Interviewer: This site on an EndoU domain-containing protein sets acidic and basic side chains beside a tyrosine and several leucines, so a binder has to satisfy charges while covering greasy surface. Our binder is a nanobody, and numbering is sequential along each chain.

The target: MEQKILGGERIPGKNGLRGGHSSNVVNDANPNYAVEVLRENPVGTKFVQFYHQFPDVTLAKLKKSTVFPDSWSDEKIIGSIKEISDTPAVGSRTSDGVTTTLHSRTVDGVEIDVIKEGNNITAGYPVGGKPTPGFEPIN

The starting nanobody: DVQLVESGGGLVQPGGSLRLSCAASESLSSIDLVAWYRQGPGEQRELVAVIMLLGKTIYADSVKGRFTISRDNAKNMVYLLMSNLRPEDTAVYYCNRQDGGPWGQGTQVTVSS

Co-folded model of the target and the binder:
């Protein structure tokens, strides 16, 4: 969970990557990453495209991602996501008997979506005023 | 949809220099990255250098400090300047875009005395 959110996680059997939302990991000072900032947002989040070089020296495909503000530590990122995951869901979907929930809060001006399958956090990332699609609202 | 055509290969002596060209059939400014690859006899194709949309570059360790990748969006060209060439740089060189789509014919580089 934490590695996927922070630096990203290789999709099994593929040259693709999921996640990668920490500007402390996804930046040019990290030799396994090459990053271009496409847009800076007023709240300090950035929309980037990046390559991550895997240990077996294959390049991942180019990934586009929104990263948390540079001022956010990895501990703050993960702590915020865990805290949000304990709030009431604001959306849900069910597929093949598995219920997935959407949890969302603003922390220090940053809107954050957290995805859970059951009690397991599967994703957490900053959003820009448009919630993660594909969920039915919960009143 | 974008075709990339390699050229500029040839026979060169060790320590020599050569510039490869990669011509894009469409506007290069819409391509998030272009990469050079090479494949030696009986070897797997390997990454050599990458240039991203805004000019960020990435090099394989084996060519770092000797090769320079660049892009000229006005000419729709990507270049690979190879300096201080070694016999182990002998390969067919290919340029391709981010997802590794269809490979071109490549351009042969032979480094031999």
């Amino acid at each position: 969970m934490e590695q996927k959110i922070l630096g990203g996680e290789r999709i099994p059997g593929k040259n693709g990557l999921r996640g990668g939302h920490s500007s402390n990991v996804v930046n040019d000072a990290n030799p396994n990453y090459a990053v271009e900032v496409l847009r800076e947002n007023p709240v300090g989040t950035k929309f980037v495209q990046f390559y991550h070089q895997f240990p077996d020296v294959t390049l991942a495909k180019l990934k586009k991602s929104t990263v948390f503000p540079d001022s956010w530590s990895d501990e703050k990122i993960i702590g915020s996501i865990k805290e949000i995951s304990d709030t009431p869901a604001v959306g849900s979907r069910t597929s093949d008997g598995v219920t997935t929930t959407l949890h969302s809060r603003t922390v220090d001006g940053v809107e954050i979506d957290v995805i859970k399958e059951g009690n397991n956090i599967t994703a957490g990332y900053p959003v820009g005023g448009k919630p993660t699609p594909g969920f039915e609202p919960i009143n | 949809d974008v075709q990339l055509v390699e050229s500029g290969g040839g026979l060169v002596q060790p320590g020599g220099s050569l510039r490869l060209s990669c011509a894009a059939s469409e506007s290069l400014s819409s391509i998030d990255l272009v990469a050079w690859y090479r494949q030696g006899p009986g070897e797997q194709r390997e990454l050599v250098a990458v240039i991203m949309l805004l000019g960020k570059t990435i090099y394989a360790d084996s060519v770092k400090g000797r090769f320079t990748i660049s892009r000229d969006n006005a000419k729709n060209m990507v270049y690979l300047l190879m300096s201080n060439l070694r016999p182990e740089d002998t390969a067919v060189y290919y340029c391709n875009r981010q997802d590794g789509g269809p490979w071109g014919q490549g351009t042969q580089v032979t480094v031999s005395s």

How do they meet?

Designer: Every structure and binding outcome here is computed, with nothing measured. The nanobody's CDR2 loop makes backbone hydrogen bonds to target E36 from positions 53 to 56. Its V50 and I58 rest against target Y51, while CDR1 reaches target L62 and K64.

Interviewer: In CDR1, binder D32 touches target L62 and forms a salt bridge with K64. Which label does the prediction give D32P: beneficial, detrimental or neutral?

Designer: Detrimental. Proline still touches target L62, but the salt bridge is gone. Losing the charge that pairs with the lysine is the likely cost. The starting sequence remains the working design.

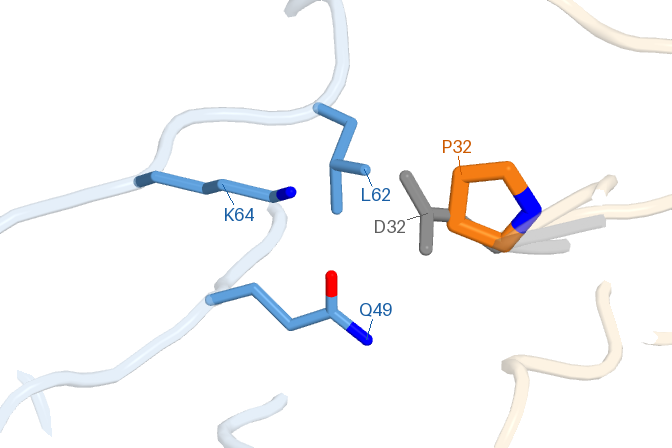
D32P beside target Q49, L62 and K64, with the old side chain gray, the new one orange and target residues blue. The close-ups each come from a single predicted structure, whose polar contacts are dashed; the text follows the consensus of the predictions, so the two can differ.

Interviewer: In CDR2, binder K56 lies against target D28, A34 and E36, with a salt bridge to D28 and a backbone hydrogen bond to E36. Does K56R enhance predicted binding?

Designer: No, it is essentially unaltered. Arginine makes the same contacts, so one positive charge seems to stand in for the other here. The edit is not kept.

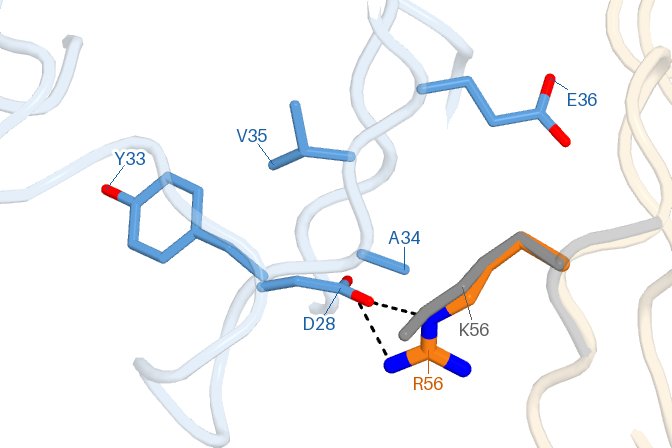
K56R with target D28, A34 and E36.

Interviewer: Back at binder D32, with its contacts to target L62 and K64, would D32T be expected to mature affinity?

Designer: No, predicted affinity erodes, and the mutant has no reliable docked arrangement. Threonine and proline differ greatly, but both lack the negative charge, which again suggests that the salt bridge matters.

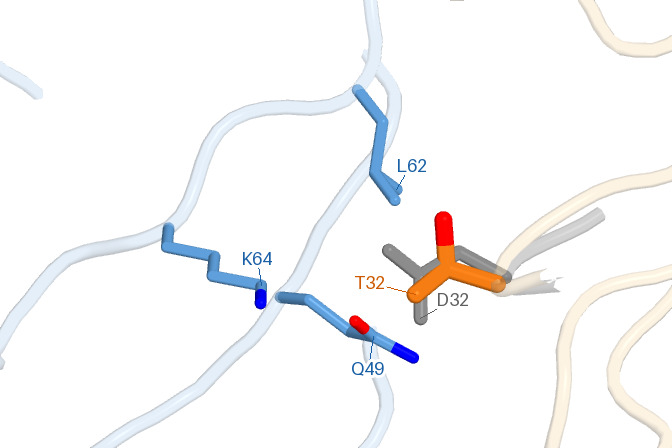
D32T with target Q49, L62 and K64.

Interviewer: Consider Q98E, in the binder's CDR3, where the glutamine only grazes target Y51 and L62. Does it raise, lower or preserve modelled binding?

Designer: It raises it greatly, and this mutant becomes the working design. E98 lies against target K61 and L62 and hydrogen-bonds to the L62 backbone. A carboxylate is a good acceptor and probably suits the neighbouring lysine too. Other contacts shift: binder L33 trades target Y51 for A60, binder Y37 bonds to the A60 backbone, and binder M52 reaches target L62 as D32 leaves it.

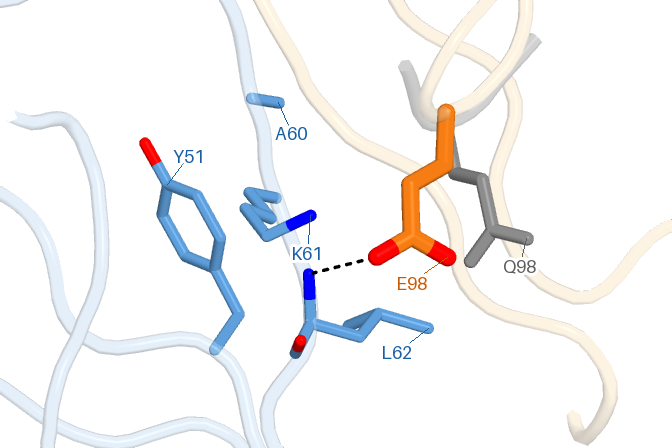
Q98E with target Y51, A60, K61 and L62.

Interviewer: Binder L33, in CDR1, now sits against target A60 and L62. Is L33Y bad news for predicted binding?

Designer: Yes, very bad news. The tyrosine keeps touching target L62 and hydrogen-bonds to the A60 backbone. However, binder M52 loses its L62 contact, and E98 loses its bond to that residue's backbone. The larger ring probably displaces its neighbours, costing more than its new bond repays.

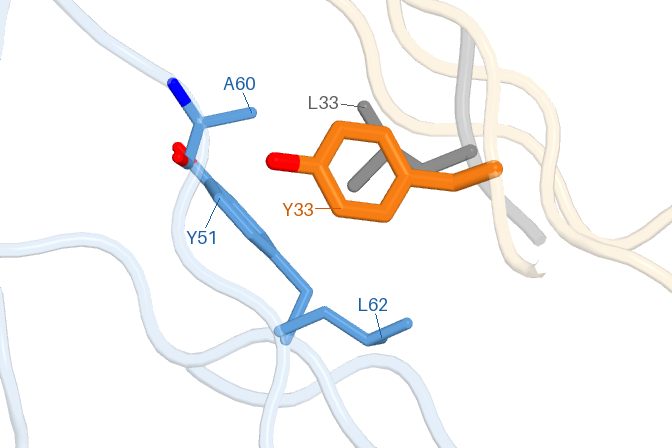
L33Y with target Y51, A60 and L62.

Interviewer: With E98 in place, binder K56 still contacts target D28, A34 and E36. Is the K56R mutant of this design predicted to be a weaker or stronger partner?

Designer: Much stronger, it appears, so R56 joins E98 in the working design. Arginine has the same partners as lysine, while over in CDR3, binder D99 gains a hydrogen bond to target N15. The local contacts don't explain so large a gain. Still, an edit that is neutral in one background can fare differently in another.

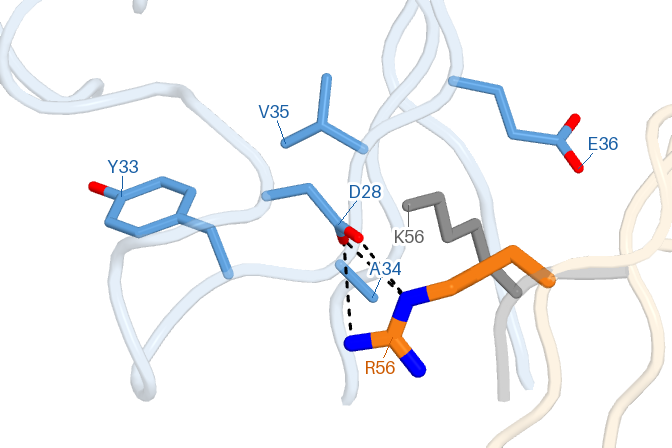
K56R shown with target D28, Y33, A34 and E36.

Interviewer: Binder R56 now holds the salt bridge to target D28 and touches A34 and E36. Is R56F computed to be beneficial, detrimental or neutral?

Designer: Strongly detrimental. No dependable complex emerges, so there are no new contacts to read. Lysine and arginine can both pair with the target's aspartate, whereas phenylalanine brings an uncharged ring to an acidic patch, which is probably the trouble.

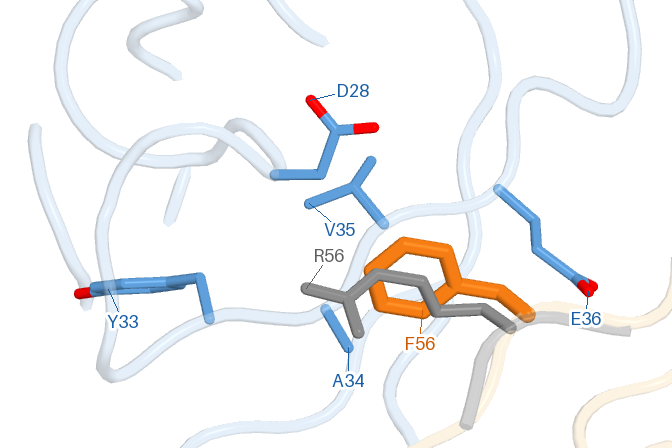
R56F with target D28, A34 and E36.

Interviewer: Binder L54, in CDR2, touches target E36 and L38, and its backbone bonds to E36. Does L54I enhance modelled binding?

Designer: No, it sharply reduces it, and the nanobody's placement becomes uncertain. Isoleucine is just as greasy as leucine but branches closer to the backbone. That may disturb the turn around target E36, though no trustworthy structure shows it.

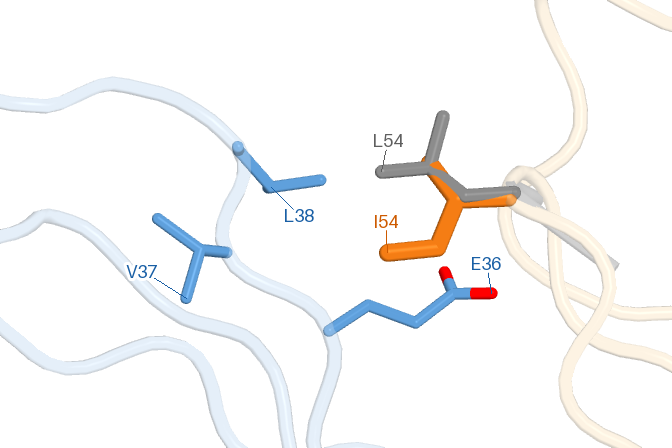
L54I laid onto the earlier design's pose, with target E36, V37 and L38.

Interviewer: Binder G100, in CDR3, just brushes target L59. Would G100R count as affinity-maturing in the predictions?

Designer: No, predicted affinity erodes badly. The arginine finds no lasting partner. Binder E98 loses target K61 and its bond to the L62 backbone, and binder V50 comes off target Y51. A side chain here may reshape CDR3.

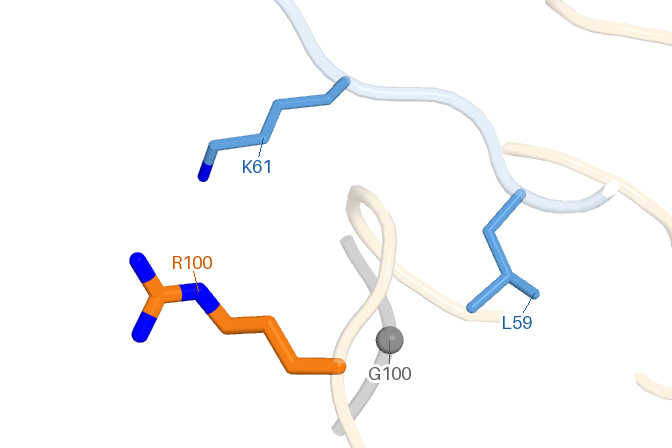
G100R with target L59 and K61.

Interviewer: Consider a smaller edit, G100A, at that same glycine on the fringe of target L59. Does it raise, lower or preserve computed binding?

Designer: It lowers it greatly. Alanine makes no stable target contact either. Binder L33 loses target A60, and binder Y37 loses both target L59 and its bond to the A60 backbone. Since even a methyl group is costly, the loop probably depends on glycine's backbone freedom or tiny size.

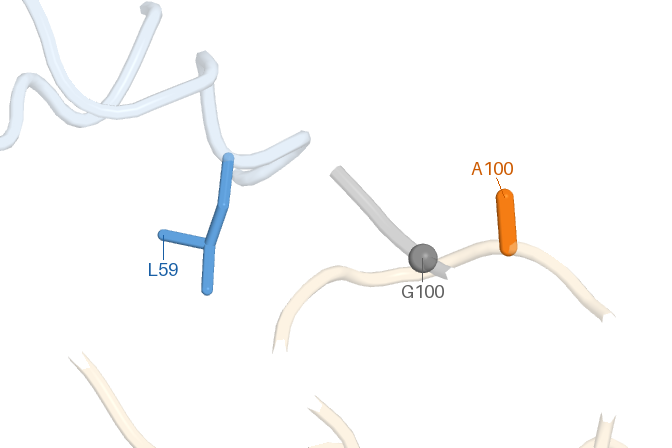
G100A with target L59.

Interviewer: Binder L53, in CDR2, engages target E36 through a backbone hydrogen bond. Does the prediction make L53H bad news for binding?

Designer: Yes, by a wide margin. That bond survives, but binder V50 leaves target Y51, and binder E98 loses target K61 and the L62 backbone bond. The damage appears away from the edit, so histidine may alter how the whole nanobody sits.

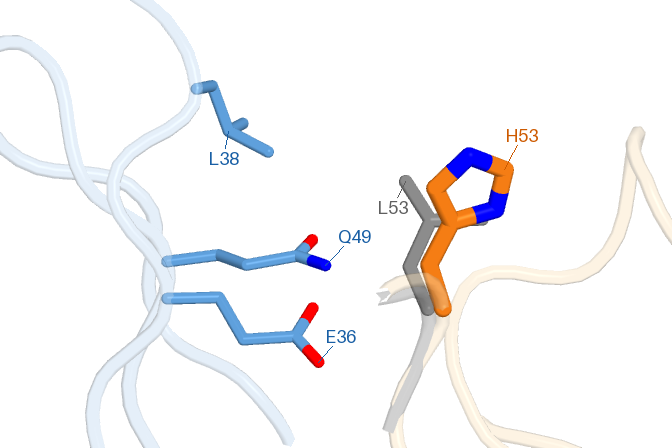
L53H with target E36, L38 and Q49.

Interviewer: Return to binder L54, bonded to target E36 and resting against L38. Is the L54N mutant a weaker or stronger partner as modelled?

Designer: Far weaker, it appears, with no convincing bound position. Asparagine is roughly leucine's size but polar, a poor match for target L38. Taken with isoleucine, it suggests that this position needs both leucine's greasiness and its shape.

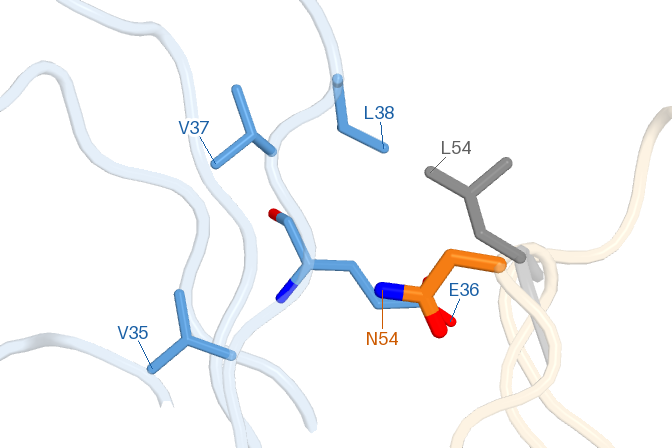
L54N laid onto the earlier design's pose, with target V35, E36, V37 and L38.

Interviewer: Binder V50, in CDR2, presses against target Y51. Choose a predicted label for V50A: beneficial, detrimental or neutral.

Designer: Detrimental, and heavily so. Alanine no longer holds contact with the target, and binder D99 loses its links to target N15, A60 and K61. Trimming two methyl groups probably leaves a gap beside the tyrosine ring.

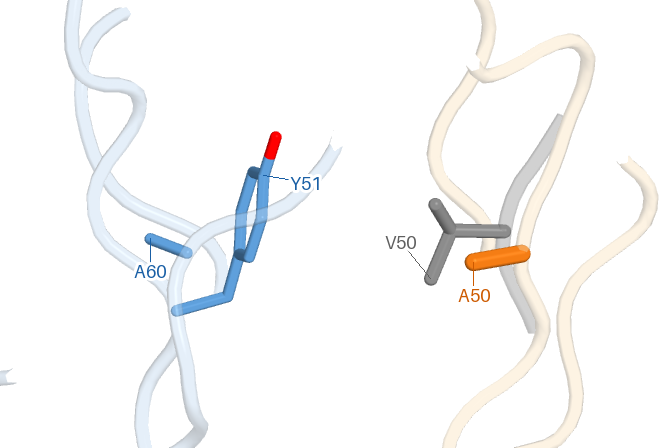
V50A with target Y51 and A60.

Interviewer: Take binder L33 again, against target A60 and L62. Is L33F expected to enhance binding?

Designer: No, expected binding falls steeply. Phenylalanine keeps target L62 but loses A60, and binder Y37 loses its hold on target L59 and the A60 backbone. Rings with and without a hydroxyl both fare poorly here, which points to their bulk or flat shape.

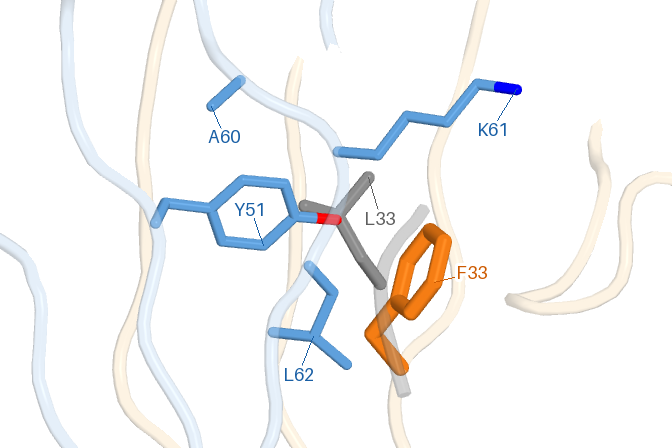
L33F with target Y51, A60, K61 and L62.

Interviewer: At binder L53, whose backbone bonds to target E36, would L53R mature computed affinity?

Designer: No, it stays about flat, and the working design keeps leucine. The backbone bond persists, although binder D99 loses target N15, A60 and K61. Those contacts therefore seem dispensable here, which cautions against using them to explain either the K56R gain or the V50A loss.

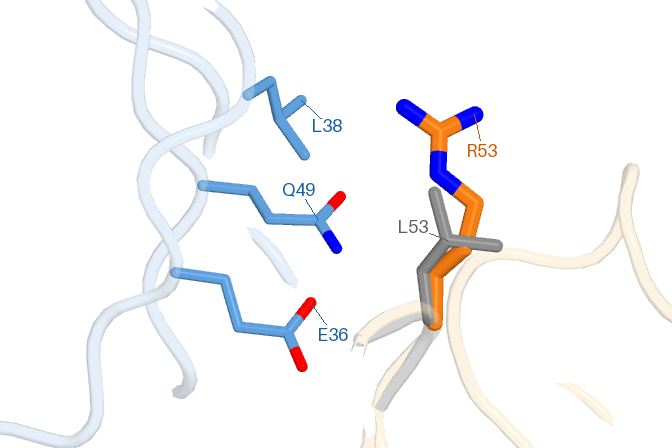
L53R with target E36, L38 and Q49.

Interviewer: Consider L53F, replacing the same leucine with its backbone bond to target E36. Does that raise, lower or preserve predicted binding?

Designer: It lowers it a great deal. The backbone bond remains, but binder D99 loses target N15, and binder E98 loses target K61 and the L62 backbone bond. Histidine disrupts E98 in the same way, while arginine spares it. Position 53 may accept flexible chains more readily than rigid rings.

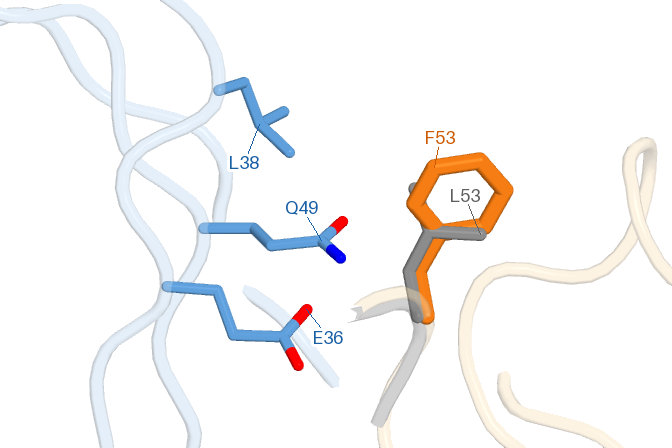
L53F with target E36, L38 and Q49.

Interviewer: Which design comes out best overall?

Designer: The one carrying Q98E and K56R. It is predicted to bind far better than the start, and its interface is modelled with confidence.

Its sequence: DVQLVESGGGLVQPGGSLRLSCAASESLSSIDLVAWYRQGPGEQRELVAVIMLLGRTIYADSVKGRFTISRDNAKNMVYLLMSNLRPEDTAVYYCNREDGGPWGQGTQVTVSS

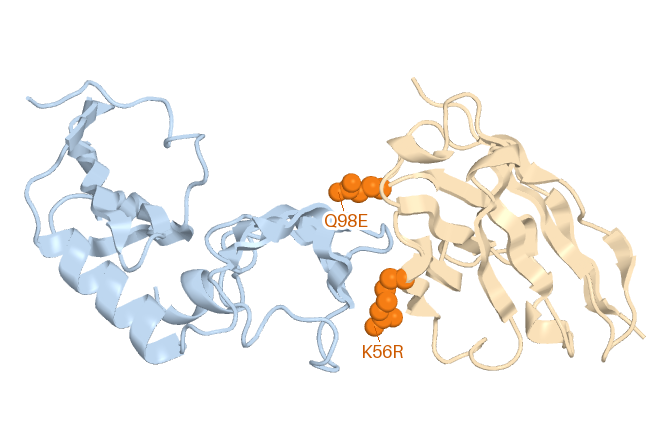
The whole final complex, with the target pale blue, the binder pale orange, and binder R56 and E98 as orange spheres.

Interviewer: What does this target want from a binder?

Designer: The predictions favor matched charges around closely fitted aliphatic side chains. For the charges, that means binder D32 facing target K64, and binder E98 beside target K61, bonding to the L62 backbone. Target D28 calls for a positive residue at binder position 56, preferably arginine once E98 is present.

For the packing, they favor binder L33 against target A60 and L62, binder V50 against target Y51, and binder L54 against target L38. The best design also keeps the CDR2 backbone bonds to target E36 and the bond from binder Y37 to the target's A60 backbone, with glycine at binder position 100.

They disfavor removing the binder's charge at 32 or 56, putting rings at 33 or 53, shrinking V50 or adding a side chain at 100. At binder position 54, even the swap from leucine to isoleucine carries a large predicted cost.